# An antibody Fv against the peptide chaperone PqqD

The target is the pyrroloquinoline quinone biosynthesis peptide chaperone PqqD from Actinomycetes, possibly a single domain of it: MERPVLGRGVRLIYDKTRQTHVVLHPEGVLVPNRTAVSVLELCDGVTTVPGIAEALGATYAGVREEEVGAVLARLAENGVVRWT

The starting Fv, numbered sequentially along its heavy (H:) and light (L:) chains, is: VH: QVQLQQSDAELVKPGASVKISCKASGYTLKVLFFHWVKQKPEQGLEWIGYIRSNTGTTKYNEKFKGKATLTADKSSSTAYMQLNSLTSEDSAVYFCKMVPPNYWGQGTTLTVSS VL: DIVMTQSQKFMSTSLGNRVSVTCKASQNIDYEVAWFQQKPGQSPKTLIYSASKRHSGVPDRFTGSGSGTDFTLTINNVQSEDLAEYFCQQSRLFPFTFGGGTKLEIK

Computed backbone of the complex, before any changes:
């Protein structure tokens, strides 16, 4: 099973000025939506994609596992996430 | 390897407060969410709410707002649930559950008796 | 609140049999249901999430099915260690709610 982790040079931090999480990327700063933040916080290189979906589904209402997978795919395409 | 340990059983009088702890340990991941569930004999399970350990953000079942207060200490990977103004209706086993990984604590029995 | 109904409070079976535990939601919850096993004196344990997906380490004799409002947990080749109470839980809307439970006895 694939285990996503933040991409090289990528950090997720809380920005007190913006009062929200931001992604520090080598090419700039991205402001992810709340769903993307929740997914990114579980990208630890150990939790599998099904494990992330299970965790989010157990915590938030109305989580669809297909949407979690789609968010991860887009984050990977943008270099925010890589596969281990 | 990952363990979730709750505080010992409590016997308390009506009107008191109690604080139940739930500590995650092991050498793997930081726990992100702690959920709390109430179980009474013959009445099943009720979801109380969750706390996000790194921010302290909470979500409560409306039924438990004012009754339960969830807090967390991220440095010790410990979550707490305080129950106030206890009555016999609060007598139950209380479980915490961490996510991720999805593991349950052993339960803490609370008995409210005059 | 969404009411989850498990109409069978008790079920009895023999080793090796197949049993089905049912759960009905008061409204459409798509596939957003989990199943838990609770053995006497123990904490609950996740068996199934998203209606049909087994939690890590759960034997493949446990299967989940259904969508919409009607859901089933099926236990094939029942073993003695399956003596437990089984609960469904919906995660479609807050507050999350559980079914009343089905106790499985093995004669």
């Amino acid at each position: 099973m694939e285990r996503p982790v933040l991409g090289r040079g990528v950090r997720l931090i809380y920005d007190k000025t913006r009062q929200t999480h931001v992604v520090l990327h080598p090419e700039g700063v991205l402001v992810p939506n709340r769903t993307a933040v929740s997914v990114l916080e579980l990208c630890d290189g150990v939790t599998t994609v099904p494990g992330i979906a299970e965790a989010l589904g157990a915590t938030y209402a109305g989580v669809r596992e297909e949407e979690v997978g789609a968010v991860l795919a887009r984050l990977a395409e943008n270099g925010v996430v890589r596969w281990t | 390897q990952v363990q979730l340990q709750q505080s010992d059983a409590e016997l308390v009088k009506p009107g008191a407060s109690v604080k139940i702890s739930c500590k995650a340990s092991g050498y793997t991941l930081k726990v992100l969410f702690f959920h709390w569930v109430k179980q009474k004999p013959e009445q099943g399970l009720e979801w109380i709410g969750y706390i996000r350990s790194n921010t302290g953000t909470t979500k409560y079942n409306e039924k438990f707002k004012g009754k339960a207060t969830l807090t967390a200490d991220k440095s010790s990977s410990t979550a707490y649930m305080q129950l106030n103004s206890l009555t016999s209706e609060d007598s139950a086993v209380y479980f915490c559950k961490m996510v991720p990984p999805n593991y349950w604590g052993q339960g803490t029995t609370l008995t409210v008796s005059s | 609140d969404i009411v989850m109904t498990q109409s069978q409070k008790f079920m009895s079976t023999s080793l090796g049999n197949r049993v089905s535990v049912t759960c009905k939601a008061s409204q459409n919850i798509d596939y957003e249901v989990a199943w838990f096993q609770q053995k006497p004196g123990q904490s609950p344990k996740t068996l199934i999430y998203s209606a049909s997906k087994r939690h890590s380490g759960v034997p493949d004799r446990f299967t989940g099915s259904g969508s919409g409002t009607d859901f089933t947990l099926t236990i094939n080749n029942v073993q003695s260690e399956d003596l437990a109470e089984y609960f469904c839980q919906q995660s479609r809307l807050f507050p999350f709610t559980f079914g009343g439970g089905t106790k499985l006895e093995i004669k």

All structures and binding outcomes here are computed predictions, and none is an experimental measurement.

## Mutant 1

H:F33M + L:Y49A + L:R92Y is predicted to destabilize the complex severely relative to the baseline, the best design so far, which stays in place until outdone. In that baseline, H:Phe33 rests on Thr59 and Tyr60 of the target (whose residues carry no prefix), framework L:Tyr49 lies against Glu54, and L:Arg92 hydrogen-bonds to Gly62, backbone to backbone. The mutant has no reliable pose. Removing two aromatic rings plausibly costs packing surface.

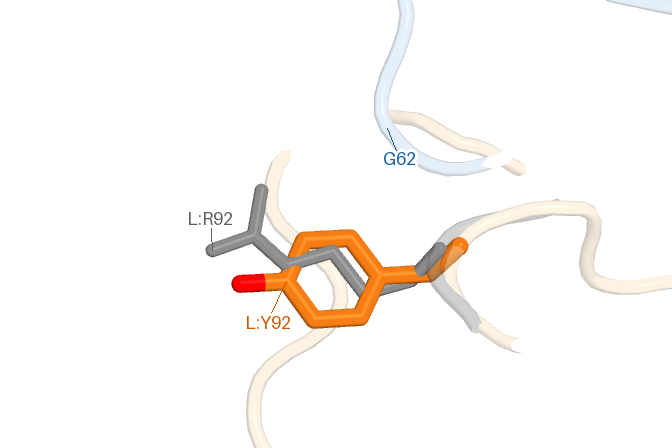
L:R92Y near Gly62, overlaid on the baseline pose, with the old side chain gray, the new one orange and the target blue. Each close-up shows one of several predicted models, with close polar atoms joined by dashes; the text follows the consensus of the predictions, so the two can differ.

## Mutant 2

For H:L29W + L:R92K + L:F96Y, the predicted effect is strongly negative. H:Leu29 in CDR-H1 touches Val46, while L:Phe96 in CDR-L3 covers Ala58 through Ala61, where a target helix gives way to a loop. No dependable binding mode emerges. A hydroxyl at L:96 may be hard to bury, or tryptophan may be too bulky at H:29.

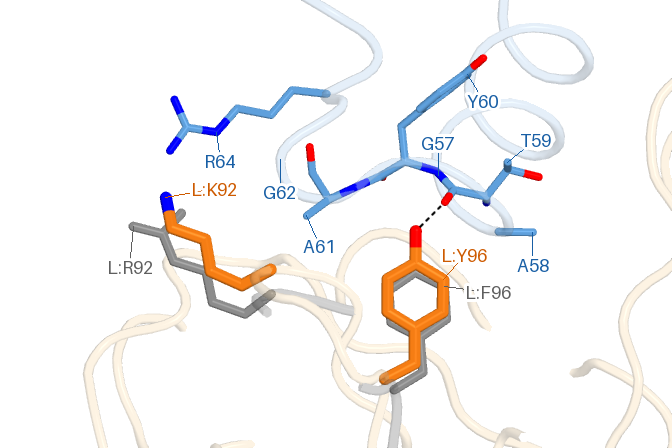
L:F96Y and L:R92K beside Gly57 through Gly62 and Arg64.

## Mutant 3

H:V99T + H:P100L + L:Y31F greatly reduces predicted binding. In CDR-H3, H:Val99 and H:Pro100 both meet helical Ala55, and the proline also reaches Leu42. L:Tyr31 in CDR-L1 leans on Arg64 and hydrogen-bonds to Glu66 and the Glu65 backbone. The mutant cannot be placed with confidence. Threonine adds polarity, leucine relaxes the loop and phenylalanine lacks a hydrogen-bonding group, so any could contribute.

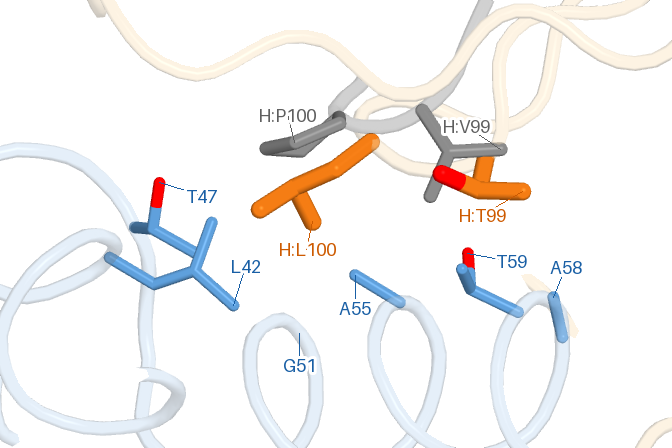
H:P100L and H:V99T on the baseline pose, near Leu42, Thr47, Ala55 and Ala58.

## Mutant 4

The pair H:L29Y + H:Y50A is predicted to destabilize the complex greatly. It puts a ring where leucine meets Val46 and removes the CDR-H2 ring that lies against Thr59. The pose becomes uncertain, perhaps because alanine is too short to enclose that threonine.

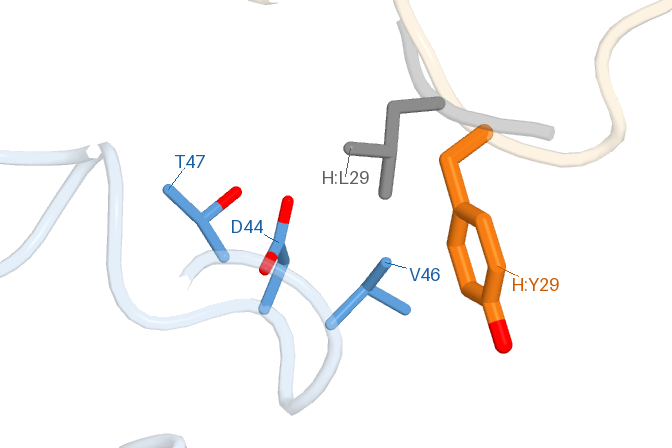
H:L29Y beside Asp44, Val46 and Thr47.

## Mutant 5

With L:S50A + L:F96E, predicted binding is sharply reduced. L:Ser50 in CDR-L2 only grazes Glu65, whereas L:Phe96 makes a broad contact from Ala58 to Ala61. No credible pose results. The glutamate is the likelier cause, since it would bury a charge where no target residue offers an opposite one.

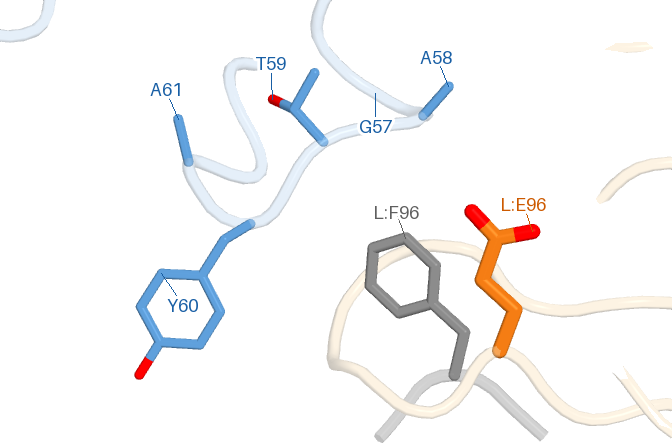
L:F96E against Gly57 through Ala61.

## Mutant 6

H:R52D + H:P100E + L:S91N has a large negative predicted effect. In the baseline, H:Arg52 in CDR-H2 forms a salt bridge with helical Glu41, and L:Ser91 bonds to Gly62 through their backbones. The mutant's placement is unresolved. Aspartate would probably repel Glu41, and glutamate at H:100 would bring charge to the nonpolar Leu42 and Ala55.

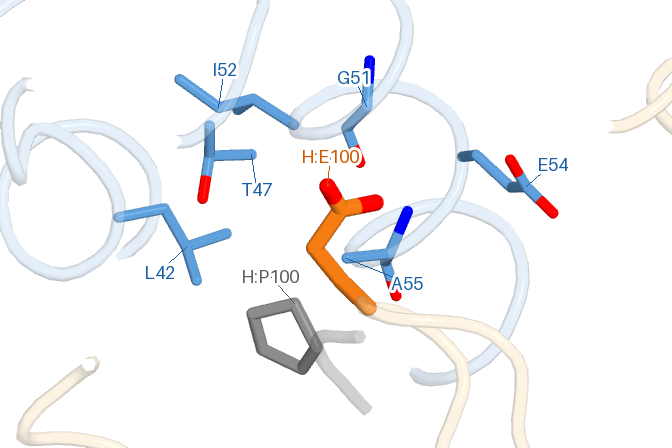
H:P100E overlaid on the baseline pose, near Leu42, Thr47, Glu54 and Ala55.

## Mutant 7

Predicted binding is reduced by L:Y49F + L:L93F. Phenylalanine at L:49 lies against Glu54 just as tyrosine does, and position L:93 in CDR-L3 merely brushes Ala61 with either side chain. These unchanged contacts do not explain the decline.

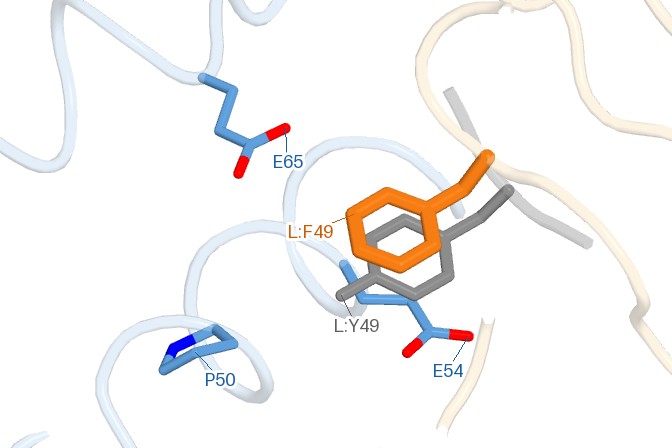
L:Y49F with Pro50, Glu54 and Glu65.

## Mutant 8

H:L29F + H:Y50G + L:S50G is predicted to destabilize the complex markedly. Again a ring replaces the leucine beside Val46 while the tyrosine against Thr59 is removed, and again no trustworthy pose is found. The glycines may also loosen both CDR2 loops. As in mutant 4, the replacements at H:29 and H:50 cannot be judged separately.

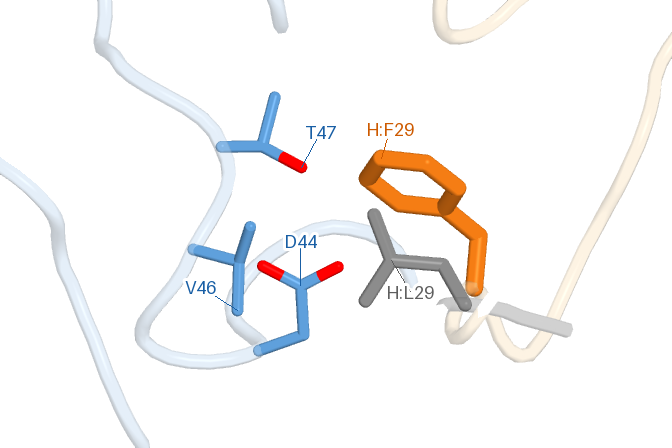
H:L29F near Asp44, Val46 and Thr47.

## Mutant 9

H:R52K + H:V99L + L:K53R is predicted to stabilize the complex substantially, and this mutant becomes the baseline. H:Lys52 preserves the salt bridge to Glu41, and H:Leu99 keeps the contact with Ala55. In CDR-L2, where lysine hardly reaches Glu65, L:Arg53 forms a salt bridge with it.

Nearby, H:Phe33 gains Leu56, H:Pro100 gains Thr47 and H:Asn102 settles against Glu54, although L:Glu32 loses its hydrogen bond to the Val63 backbone. The new charge pair and a closer fit along the helix probably share the credit.

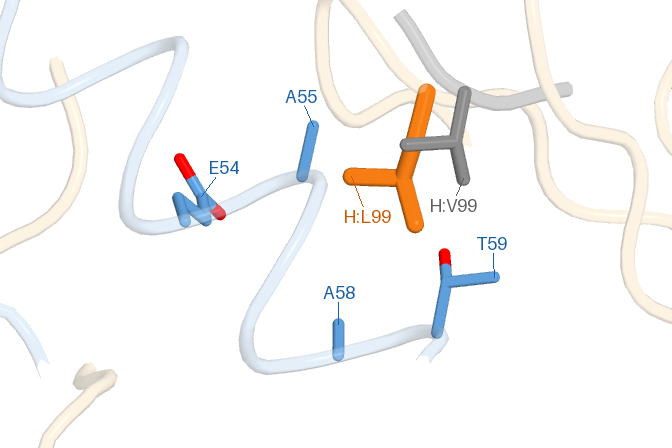
H:V99L beside Glu54, Ala55, Ala58 and Thr59.

## Mutant 10

The predicted effect of H:F33Y + H:L99V + L:R92E is strongly negative. H:Tyr33 retains Thr59 and Tyr60 and adds a hydrogen bond to the latter, but gives up Leu56. H:Val99 still meets Ala55. L:Glu92 keeps the Gly62 backbone bond and gains a salt bridge to Arg64, while L:Glu32 loses its own bond to Gly62. The new polar contacts apparently cannot offset poorer packing or the cost of burying a hydroxyl.

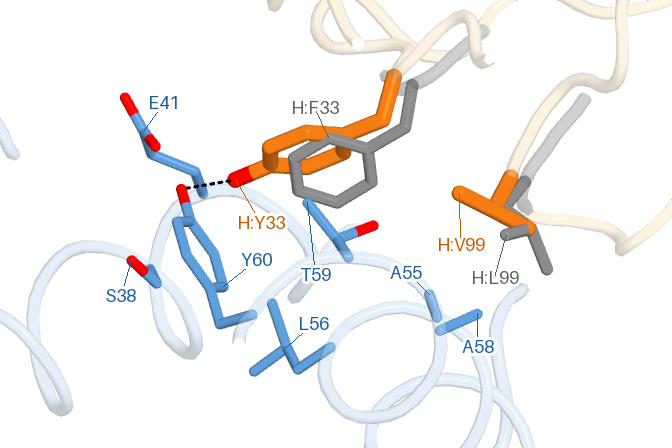
H:F33Y and H:L99V among Glu41, Ala55, Leu56, Thr59 and Tyr60.

## Mutant 11

H:L99V + H:P100D + L:R92S leaves predicted binding greatly reduced. The baseline H:Pro100 nestles against Leu42, Thr47 and Ala55, with H:Leu99 also on Ala55. The mutant yields no reliable pose, so the fate of the L:92 bond to Gly62 is unknown. Aspartate probably suits this largely nonpolar patch no better than glutamate does in mutant 6.

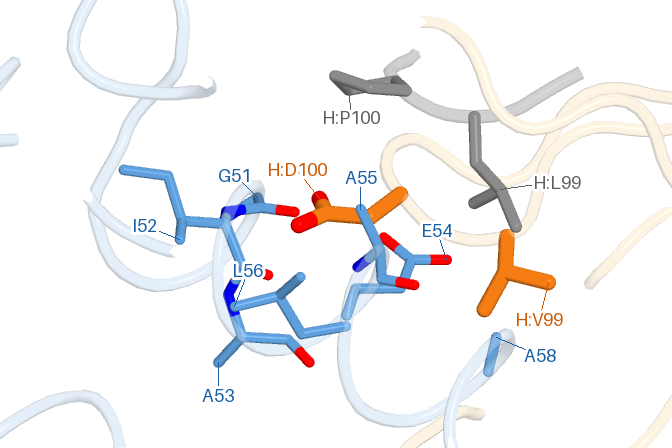
H:P100D and H:L99V on the baseline pose, beside Gly51 through Leu56 and Ala58.

## Mutant 12

For H:K52S + L:E32P + L:R53Y, the prediction is a large destabilization of the complex. H:Ser52 loses the Glu41 salt bridge, and L:Pro32 in CDR-L1 loses the packing and hydrogen bond that glutamate makes with Gly62. Neither finds a lasting substitute. L:Tyr53 lies against Pro50 and Glu65 and hydrogen-bonds to the latter, but cannot pair charges with it.

H:Leu32, H:Phe33 and H:Tyr50 also lose contact with Leu42, Leu56 and Tyr60, respectively. Giving up salt bridges on both chains may loosen the whole interface.

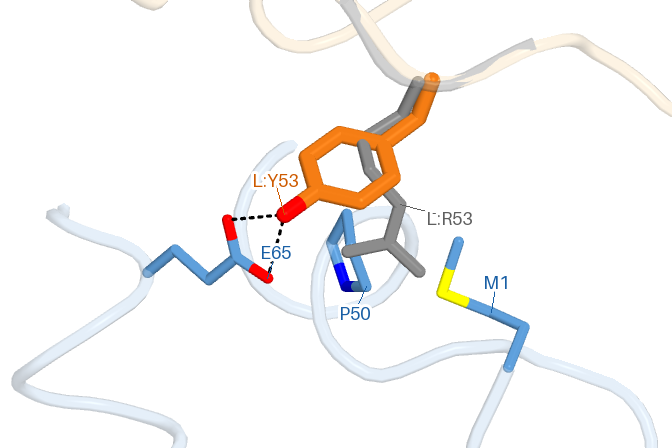
L:R53Y near Met1, Pro50 and Glu65, with the baseline binder overlaid on the mutant pose.

## Mutant 13

H:L29A + L:R92E improves predicted binding and is carried forward. H:Leu29 has no persistent target contact in the baseline, and alanine only skims Asp44, Val46 and Thr47. L:Glu92 keeps the Gly62 backbone bond and pairs with Arg64, replacing a like charge with an opposite one.

H:Val31 and H:Phe33 take over Leu42 from H:Leu32, and H:Leu99 gains Glu54. Hydrogen bonds from H:Asn54 to Glu41 and from L:Glu32 to Gly62 disappear. The smaller alanine may let CDR-H1 reseat itself. Because L:R92E also appears in mutant 10, that mutant's decline more likely stems from its heavy-chain replacements.

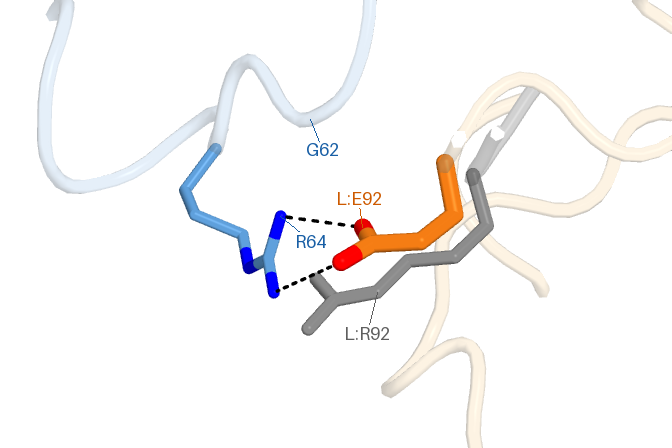
L:R92E with Gly62 and Arg64.

## Mutant 14

Combining H:P100I + L:S91V + L:F96M has a severely negative predicted effect. The baseline has H:Pro100 on Leu42, Thr47 and Ala55, L:Ser91 hydrogen-bonded to the backbones of Gly57 and Gly62, and L:Phe96 across Ala58 to Ala61. No convincing pose remains. All the new side chains are hydrophobic, which suggests that proline's rigidity, serine's small polar group or phenylalanine's flat face matters more than hydrophobicity alone.

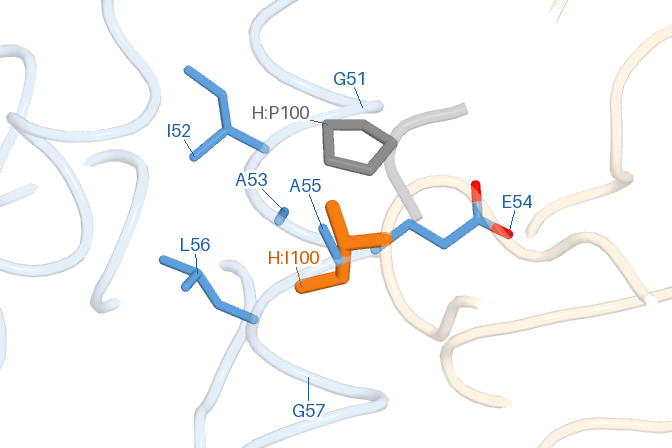
H:P100I overlaid on the baseline pose, alongside Gly51 through Gly57.

## Mutant 15

H:F33L + H:L99F + L:Y49F is predicted to destabilize the complex heavily. In the baseline, H:Phe33 spans Leu42, Leu56, Thr59 and Tyr60, H:Leu99 fits against Glu54, Ala55 and Ala58, and L:Tyr49 also meets Glu54. The mutant's binding mode is undetermined. Leucine may underfill the first site while phenylalanine crowds the helix at the second. L:Y49F recurs from mutant 7, still without being tested alone.

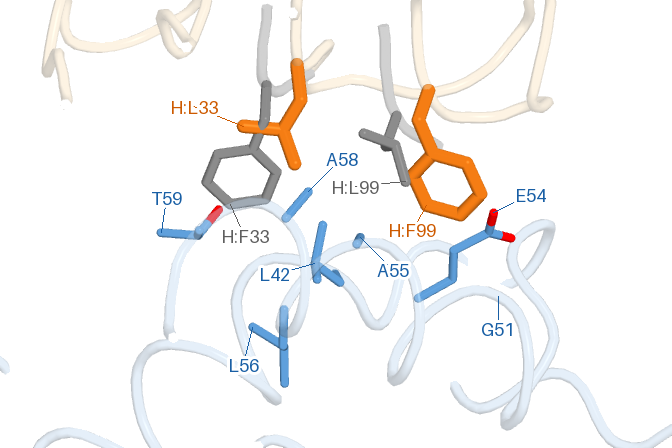
H:L99F and H:F33L near Leu42, Glu54, Ala55, Leu56, Ala58 and Thr59.

## Mutant 16

With H:K52L + L:Y31W, the predicted effect is negative. H:Leu52 abandons the Glu41 salt bridge and only grazes Tyr60. L:Trp31 keeps the packing on Arg64 and Glu66 and the hydrogen bond to Glu66, but not the bond to the Glu65 backbone. H:Phe33 gains Ala55, while H:Val31 loses Leu42 and L:Glu32 loses Gly62. The missing polar contacts are a plausible cause.

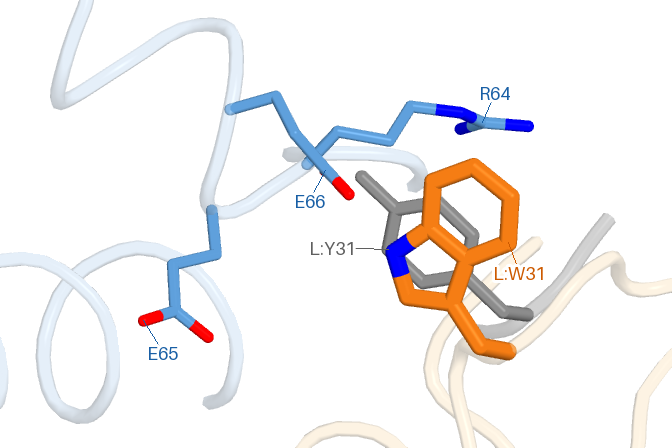
L:Y31W against Arg64, Glu65 and Glu66.

## Mutant 17

Predicted binding is improved by H:T28K + L:E32N + L:E92M, and the replacements are kept. H:Lys28 in CDR-H1 rests on Val46, as threonine does. L:Asn32 trades packing on Gly62 and Arg64, and a salt bridge to Arg64, for a hydrogen bond to the Val63 backbone. L:Met92 also surrenders its Arg64 salt bridge but retains the Gly62 backbone bond.

Packing is lost between H:Phe33 and Leu56, H:Leu99 and Glu54, and L:Asp30 and Arg64, though that last pair is joined by a salt bridge. The contacts do not readily explain the gain. One possibility is that removing acids near L:Asp30 and adding a lysine better suits this acid-rich target surface.

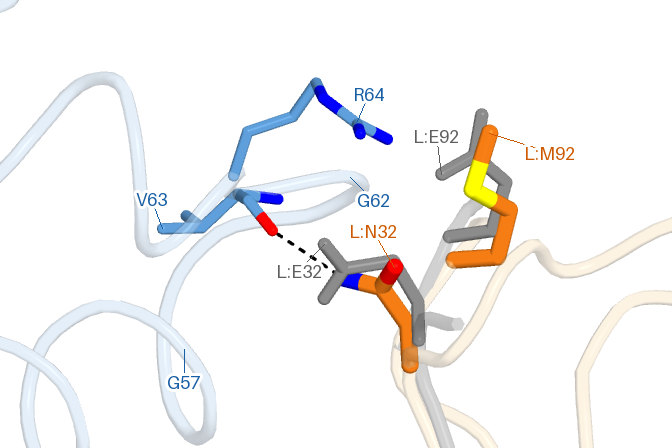
L:E32N and L:E92M with Gly57, Gly62, Val63 and Arg64.

## The resulting design

Mutant 17 is the best design overall, with a confidently modelled interface and predicted binding far above that of the starting Fv. It carries H:T28K + H:L29A + H:R52K + H:V99L + L:E32N + L:K53R + L:R92M.

Its sequence is: VH: QVQLQQSDAELVKPGASVKISCKASGYKAKVLFFHWVKQKPEQGLEWIGYIKSNTGTTKYNEKFKGKATLTADKSSSTAYMQLNSLTSEDSAVYFCKMLPPNYWGQGTTLTVSS VL: DIVMTQSQKFMSTSLGNRVSVTCKASQNIDYNVAWFQQKPGQSPKTLIYSASRRHSGVPDRFTGSGSGTDFTLTINNVQSEDLAEYFCQQSMLFPFTFGGGTKLEIK

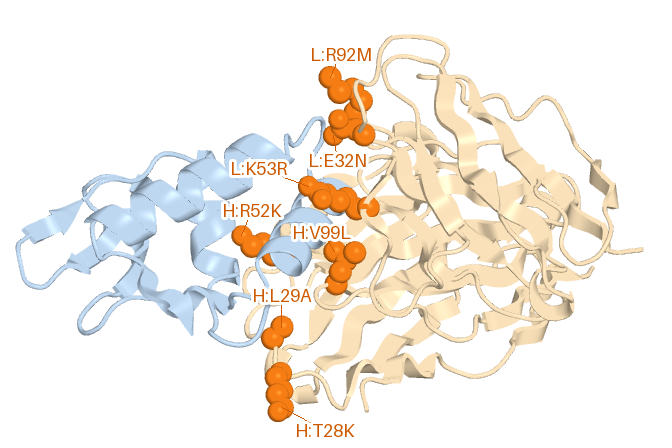
The whole final complex, with the target pale blue, the binder pale orange and side chains that differ from the start as orange spheres.

## What the target asks of a binder

Every mutant combines replacements, so preferences at single positions are inferences. The predictions favor a closely fitted nonpolar center. H:Leu99 and H:Pro100 cover the helix at Ala55, H:Phe33 bridges Leu42, Thr59 and Tyr60, and H:Tyr50 and L:Phe96 close around Thr59. H:His35, which hydrogen-bonds to Thr59, and L:Phe94, on Tyr60 and Ala61, are present throughout.

Around this center, the predictions favor positive side chains at H:52 and L:53, facing Glu41 and Glu65. They also favor tyrosine at L:49 against Glu54, tyrosine at L:31 beside Glu65 and Glu66, and a small residue at H:29. The Gly62 and Val63 loop is held through its backbone by L:Ser91, L:92 and L:Asn32. The side chain at L:92 can vary, and with L:Asp30 paired to Arg64, further acids there appear dispensable.

The designs predicted to fare worse suggest avoiding charge at H:100 or L:96, loss of the H:100 proline, and changes to the rings at H:33, H:50 or L:96. They also argue against aromatic bulk at H:29 or H:99 and against giving up the positive partner of Glu41.